Target, the putative acetyltransferase YhhY from Candidatus Lokiarchaeota (possibly one domain of it): MSKKIILKNGKEIYLRLIEKDDLEGIWSNFNEVVEEKIYLPVYTPVLNQWEKNSWYKDLIQINNFCIVAVDIKLSSPKKIVGQLTIEHTQWEAAKHVGILGIIVQKKYRNLGLGYFLIELGKEIAKERGKKKLILSTFDTNKQGIKLYKKCGFKIVGTYEKQYFINGNYVNEILMENRL

Starting minibinder, 70 residues: MEELVRELIRKLVEMARRGSSPSELKAEIERFLIEYRASEEVADRLFMAFFSILYRYYGEHGYGWYYGFR

Folding the sequences together gives this model.
Amino acid sequence: MSKKIILKNGKEIYLRLIEKDDLEGIWSNFNEVVEEKIYLPVYTPVLNQWEKNSWYKDLIQINNFCIVAVDIKLSSPKKIVGQLTIEHTQWEAAKHVGILGIIVQKKYRNLGLGYFLIELGKEIAKERGKKKLILSTFDTNKQGIKLYKKCGFKIVGTYEKQYFINGNYVNEILMENRL
Amino acid sequence: MEELVRELIRKLVEMARRGSSPSELKAEIERFLIEYRASEEVADRLFMAFFSILYRYYGEHGYGWYYGFR
Repeated sequence: MSKKIILKNGKEIYLRLIEKDDLEGIWSNFNEVVEEKIYLPVYTPVLNQWEKNSWYKDLIQINNFCIVAVDIKLSSPKKIVGQLTIEHTQWEAAKHVGILGIIVQKKYRNLGLGYFLIELGKEIAKERGKKKLILSTFDTNKQGIKLYKKCGFKIVGTYEKQYFINGNYVNEILMENRL
Repeated sequence: MEELVRELIRKLVEMARRGSSPSELKAEIERFLIEYRASEEVADRLFMAFFSILYRYYGEHGYGWYYGFR
């Protein structure tokens, strides 16, 4: 499955499920977000090949999935310019719930890529038996919250002062989307 | 090797129960893999155990390890 989209800046991007050769690209993107130090409560990059390979094997085995966004004018690992994952919850009683994670490279943000990633993710999640998606984000992530609302997510709660980051308390916003 | 892996997994679980961070658990795995020059199969087993521990003891906050909030 591969879907072509055109970003606001005219770039052609292909959305498809992850392949093993994408691992360096997706973890490079994750590590860049870690280094920004404003979106994640974790500051530890993923560097070792064991973790990357095991993550991929686990993803395949447990009915999680990952969509990658590919700029075909770039070479590996830089051609992976965004990714989205849907993961199961820890509870059998909640197997119909998927947990959404998304990363878009800084240079590709605010060009519509996040919207297309989430909409395709919702479509595949439905096909795989999910009835609801959930996520959480920092209250300071205003652009992310706008994107999630545009994609049909609604705020269902807030954990106030949930994290202490860069000398400031940050709220955790809880969101869901009934598919 | 089997006994060493089981002992490490027990240690990781105890660390999680006592509130160690996911980064501390990961560091233990990495040290083990390097010290014993462990095979890919051992590495897979240890990281799959690590993922299970994140789900069981850290809930949804363990997901932040592999996914960004946007």

The target site combines a helical face (Trp50, Glu51, Ser54, Trp55, Lys57, Asp58), further helix residues (Ile26, Trp27, Phe30), strands (Gln83 to Glu87, Ile99 to Ile103) and surrounding loops. All structures and outcomes here are model predictions, not experimental measurements. Each mutant of the binder is compared with the parent sequence, the best design up to that point.

## Mutant 1

Problem: How does E40G/Y66F, in helices 3 and 4, fare?

Solution: It underperforms by a wide margin in silico, with no reliable pose. Glycine cannot keep Glu40's salt bridge to target Lys57 and may loosen the helix, while binder Tyr66, which only grazed target Phe30 and Glu51, loses its hydroxyl. Either could be responsible.

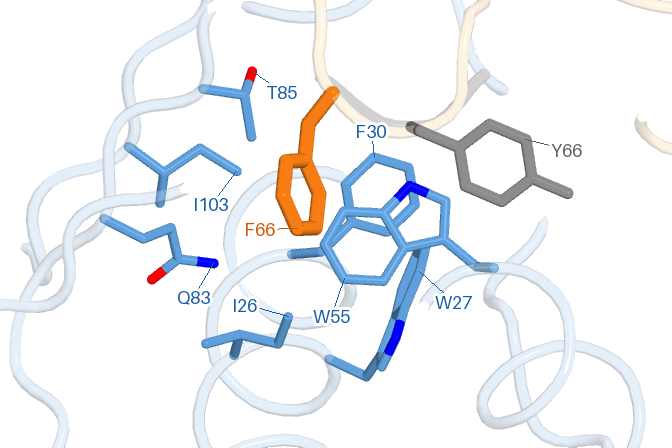
Y66F near target Trp27, Phe30 and Trp55, with the old side chain gray, the new one orange and target residues blue. Throughout, dashed lines are the polar contacts of just the one model drawn; only those that persist from model to model count as bonds in the text.

## Mutant 2

Problem: What follows from E30T/Y66I, in helices 2 and 4?

Solution: The mutant underperforms in silico and cannot be placed with confidence. Binder Glu30 hydrogen-bonded to target Asn48, though close to the like charge of target Glu51. Both new side chains are shorter and beta-branched, which may suit helices poorly.

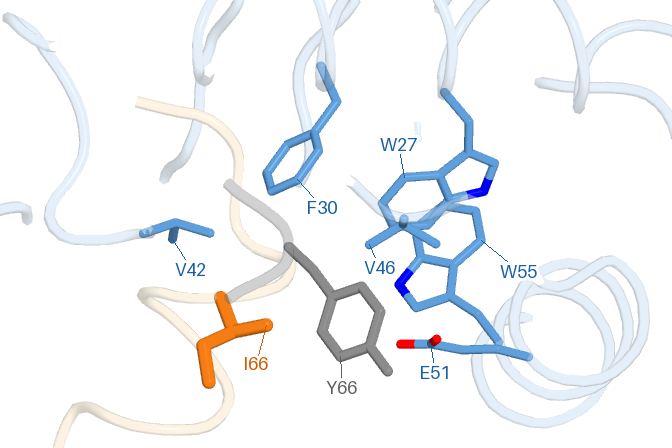
Y66I near target Phe30, Val42 and Glu51.

## Mutant 3

Problem: What does Y55R do in helix 3?

Solution: It outperforms the parent sequence greatly in silico. Tyrosine rested against target His88 and Gln90, whereas arginine forms a salt bridge with target Asp58. Binder Phe69 also gains packing against target Ile26, Trp27 and Phe30, so the charge pair plausibly helps seat the binder's tail too. Y55R is carried forward.

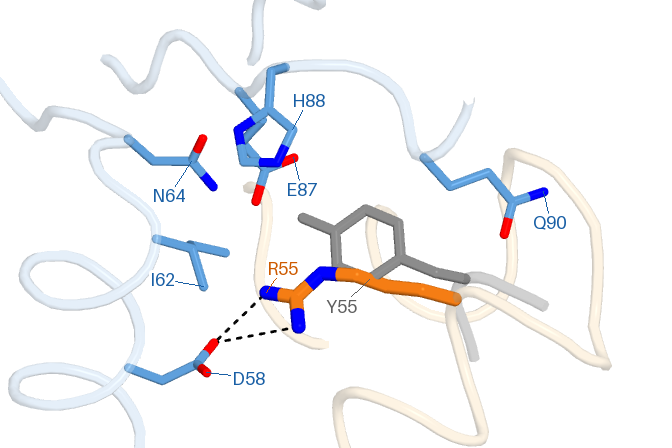
Y55R with target Asp58, His88 and Gln90.

## Mutant 4

Problem: How does F51L/Y63F, in helices 3 and 4, compare?

Solution: In silico, it underperforms badly. Leu51 still meets target Ser54 and Asp58 but no longer reaches Trp55. Phe63 stays against target Glu87 but lacks the hydroxyl that bonded to Trp55. Both substitutions thus withdraw from the same tryptophan, a possible cause, and binder Ile34 also leaves target Trp50.

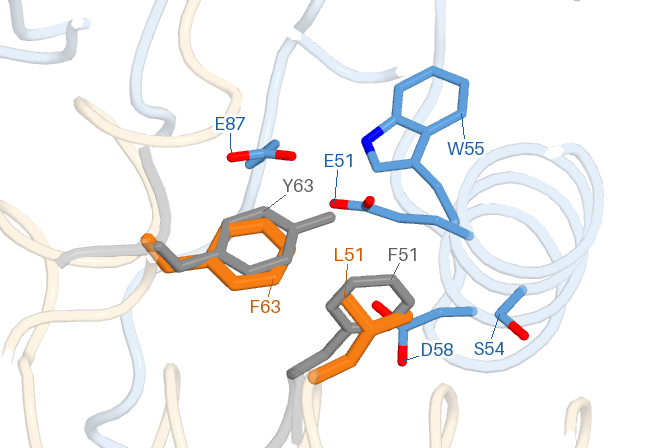
F51L/Y63F with target Ser54, Trp55, Asp58 and Glu87.

## Mutant 5

Problem: What is the effect of Y66V in helix 4?

Solution: This mutant underperforms in silico. Tyr66 in the present parent sequence lies against target Val42, while valine merely brushes target Phe30. Lost reach or a poorer helix former may outweigh the new contact between binder Arg70 and target Leu40.

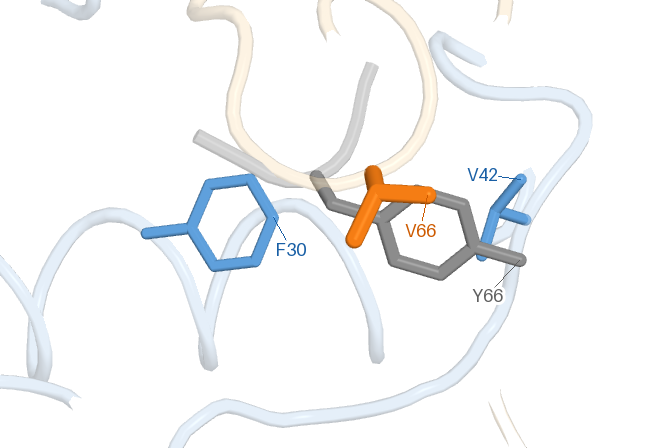
Y66V with target Phe30 and Val42.

## Mutant 6

Problem: How does M48F/G64H, in helices 3 and 4, perform?

Solution: The pair outperforms the parent sequence in silico. Phe48 keeps methionine's contacts with target Lys57 and Asp58 and adds Ser54. Where glycine made no lasting contact, His64 hydrogen-bonds to target Glu87 and presses against it and Ile99. Binder Arg70 also gains a bond to the backbone of target Ser136. The credit cannot be divided, and both substitutions are kept.

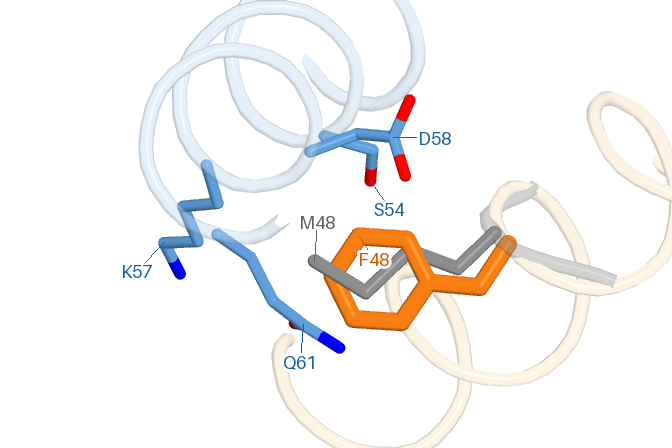
M48F with target Ser54, Lys57 and Asp58.

## Mutant 7

Problem: What does E60D do in the loop before helix 4?

Solution: It roughly matches the parent sequence in silico. Glutamate had no stable partner, and aspartate only skims target Gln90 and Trp91. With the charge preserved, little seems to be gained or lost. The substitution is not kept.

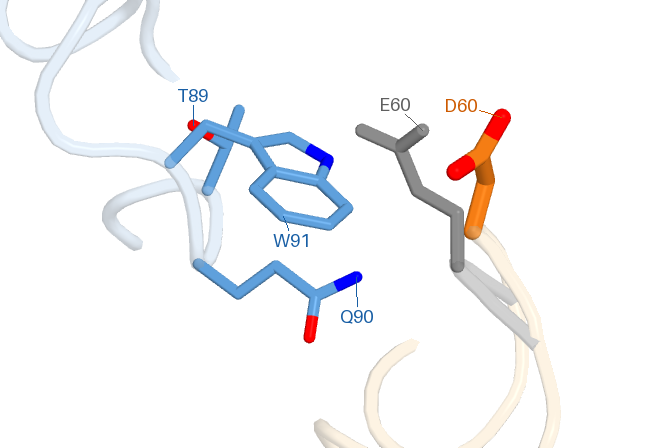
E60D near target Gln90 and Trp91.

## Mutant 8

Problem: How does F47Y/R55Y/H61R/W65I, running from helix 3 into helix 4, fare?

Solution: The combination underperforms in silico. Tyr47 adds a hydrogen bond to target Asn48, and Arg61 turns a hydrogen bond with target Glu172 into a salt bridge. However, Tyr55 gives up the bridge to target Asp58. Binder Trp65 covered target Leu40, Pro41, Phe138 and Tyr163, also bonding to the last, while isoleucine retains only Pro41. These losses probably dominate.

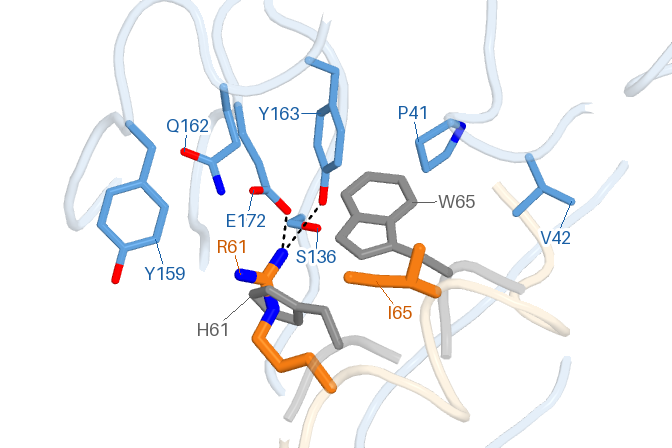
W65I and H61R with target Pro41, Tyr163 and Glu172.

## Mutant 9

Problem: What comes of F50A/F51M in helix 3?

Solution: It underperforms severely in silico, leaving no trustworthy pose. Binder Phe51 lay across target Ser54, Trp55 and Asp58, a surface that flexible methionine may cover less well. Binder Phe50 hardly met the target but could support the binder's own fold.

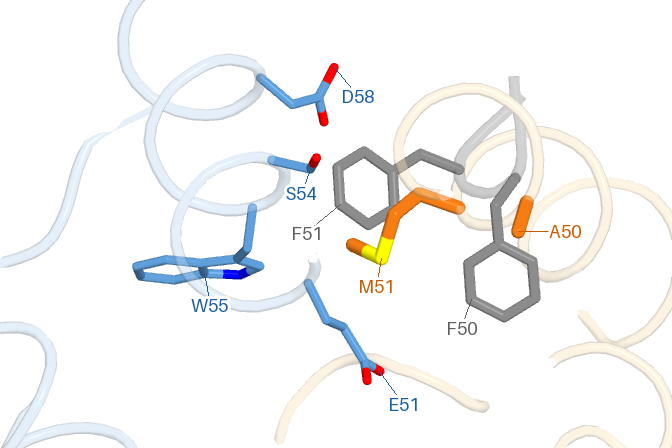
F50A/F51M near target Glu51, Ser54, Trp55 and Asp58.

## Mutant 10

Problem: How does F47H/E60M, in helix 3 and the following loop, compare?

Solution: In silico, the mutant underperforms heavily, and its placement is uncertain. Binder Phe47 rested on target Trp50, Glu51 and Ser54, while Glu60 had no persistent contact. That makes the smaller, more polar His47 the likelier cause, though it is not tested alone.

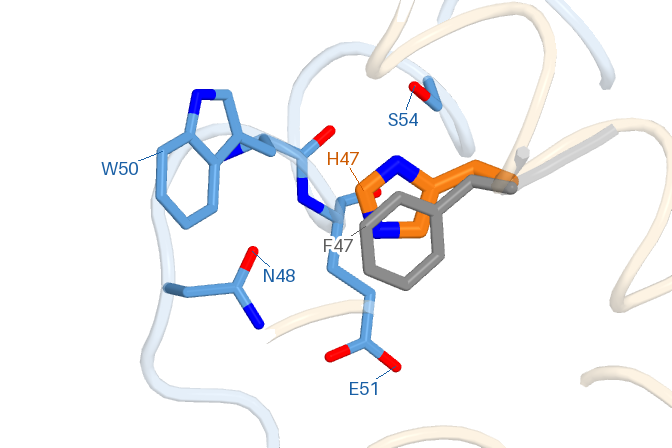
F47H laid onto the parent sequence's pose, with target Trp50, Glu51 and Ser54.

## Mutant 11

Problem: What results from R55N/F69L, in helix 3 and the tail?

Solution: The pair underperforms in silico. Neutral Asn55 loses the salt bridge to target Asp58. Leu69 keeps the backbone hydrogen bond with target Ile102 and contacts with Thr85, Gly101 and Ile103, but lets go of Ile26, Trp27, Phe30 and Gln83. Leucine appears too small for this largely hydrophobic pocket, although either loss could matter.

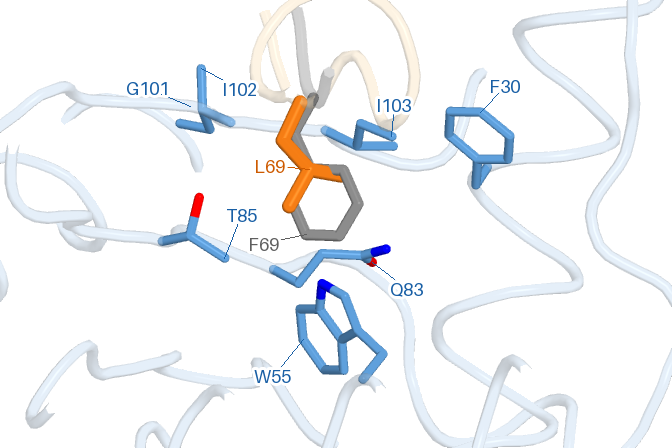
F69L with target Phe30, Thr85, Ile102 and Ile103.

## Mutant 12

Problem: How does F48T/F51Y/G59H/F69M, spread from helix 3 to the tail, perform?

Solution: It underperforms by far in silico, without a dependable pose. The binder loses the ring that lay on target Lys57 and Asp58 and the ring in the tail's pocket, gains a hydroxyl near target Trp55, and loses a flexible loop glycine. No single cause can be identified.

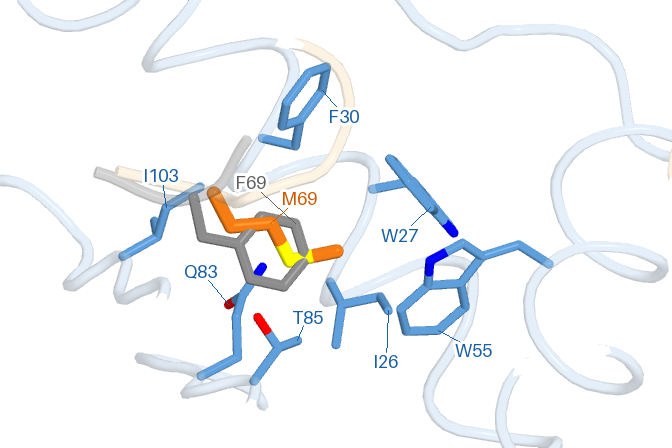
F69M near target Ile26, Trp27, Phe30 and Ile103.

## Mutant 13

Problem: What does F50D/F69W do, in helix 3 and the tail?

Solution: This mutant underperforms sharply in silico. Trp69 occupies the pocket and reaches target Trp55 and Cys66, but the backbone bond with target Ile102 disappears, suggesting that the larger ring displaces the tail. Asp50 finds no steady partner and puts a charge where a hydrophobic ring stood. Helix 2 also loses hydrogen bonds to target Pro45 and Asn48.

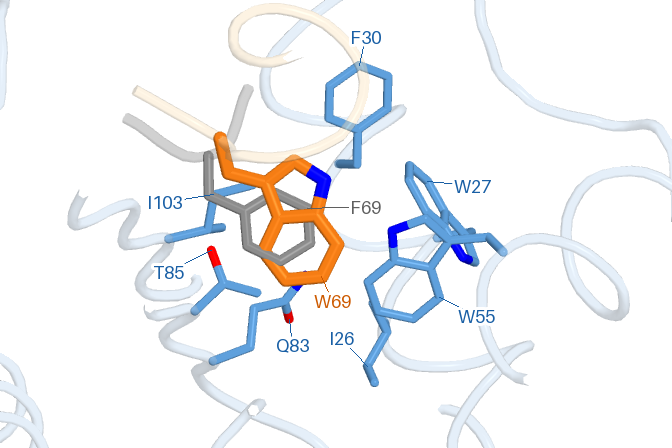
F69W with target Trp27, Phe30, Trp55 and Ile103.

## Mutant 14

Problem: How does Y63F/Y67R, within helix 4, fare?

Solution: In silico, it underperforms by a large margin. Binder Tyr67 nestled against target Trp27, Val46 and Glu51, hydrogen-bonding to the last. Arginine instead pairs with target Glu87, the pose shifts, and binder His64 loses its hold on that glutamate. Phe63 also gives up the bond to target Trp55. The new salt bridge may come at the cost of the wider fit.

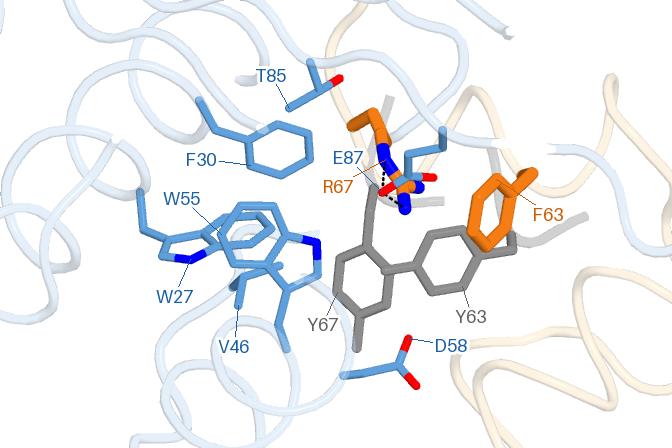
Y63F/Y67R with target Trp27, Val46, Trp55 and Glu87.

## Mutant 15

Problem: What follows from A43Y/G68F/F69Q/R70W, in helix 3 and the tail?

Solution: The set underperforms drastically in silico, and no convincing pose emerges. Bulky rings replace binder Ala43, against target Trp50, and Gly68, beside target Phe30 and Leu40. Polar glutamine replaces the pocket-filling Phe69, and tryptophan replaces Arg70, which bonded to the backbones of target Ile102 and Ser136. Crowding and lost anchoring are both plausible.

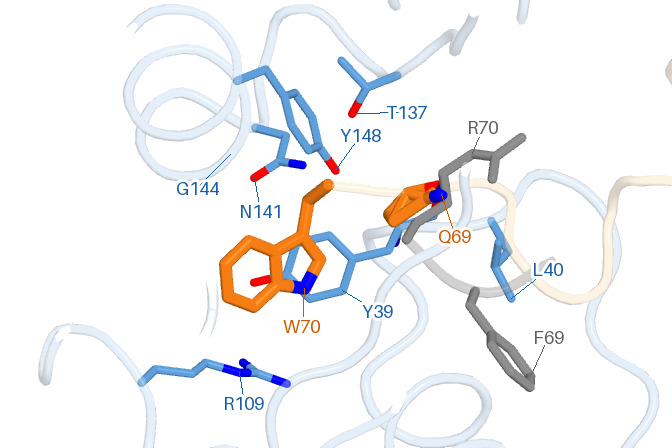
F69Q and R70W laid onto the parent sequence's pose, near target Tyr39, Leu40 and Thr137.

## Mutant 16

Problem: How does F47Y/F48M/E60D/Y63F, from helix 3 into helix 4, compare?

Solution: It outperforms the parent sequence in silico. Tyr47 keeps target Trp50 and Glu51 and trades Ser54 for Asn48. The restored Met48 still lies on target Lys57 and Asp58. Asp60 now packs against and hydrogen-bonds to target Trp91, while Phe63 exchanges the bond to target Trp55 for contact with Glu87.

E60D alone made little difference, and F47Y and Y63F each appeared in underperforming mutants, so the gain may depend on context. All four substitutions are kept.

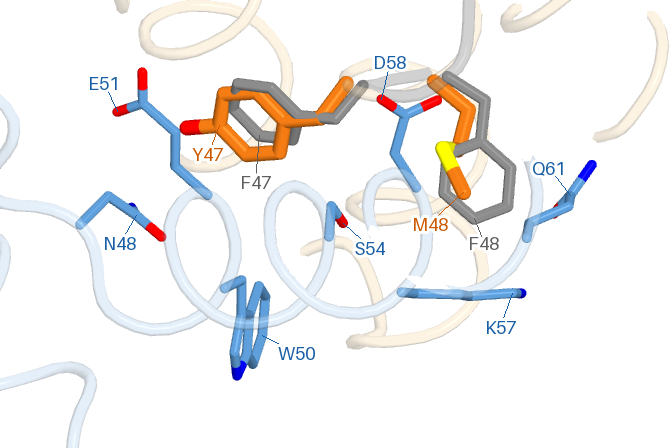
F47Y and F48M with target Asn48, Trp50, Glu51, Lys57 and Asp58.

## The final design

The best design overall is mutant 16: MEELVRELIRKLVEMARRGSSPSELKAEIERFLIEYRASEEVADRLYMAFFSILRRYYGDHGFHWYYGFR

It differs from the start by F47Y/Y55R/E60D/Y63F/G64H and far outperforms it in silico, with a confidently predicted interface.

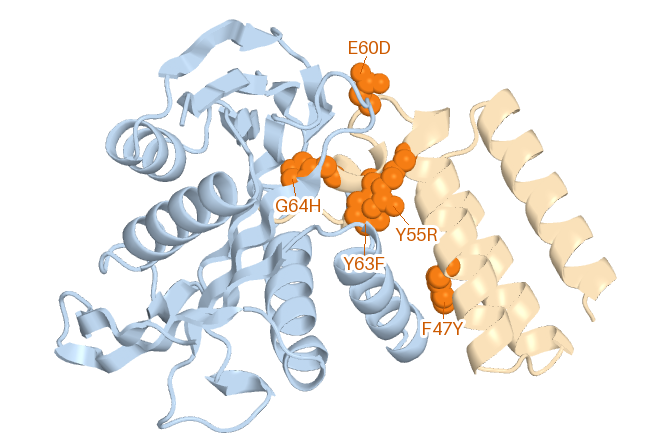
The final complex, with the target pale blue, the binder pale orange and side chains that differ from the start as orange spheres.

## What the target wants

Along helix 3, the predictions favor arginine at binder position 55 to pair with target Asp58, the clearest single gain. They also favor phenylalanine or tyrosine at 47 against target Trp50, and phenylalanine at 51 against target Trp55. Binder Lys26 and Asp44 supply salt bridges to target Glu51 and Lys57.

Further along, the favored binder has His64 bonded to target Glu87, aromatic Trp65, Tyr66 and Tyr67, and Phe69 in the pocket lined by target Ile26, Trp27, Phe30 and Ile103. The backbones of binder residues 69 and 70 bond to target Ile102. Binder positions 48, 60 and 63 accept conservative changes in some combinations.

The predictions disfavor removing the positive charge at binder position 55, shrinking the aromatic side chains at 47, 51, 65 and 66, putting arginine at 67, and replacing Phe50, Phe51 or Phe69. Most of these changes come bundled with others, so those warnings remain inferences.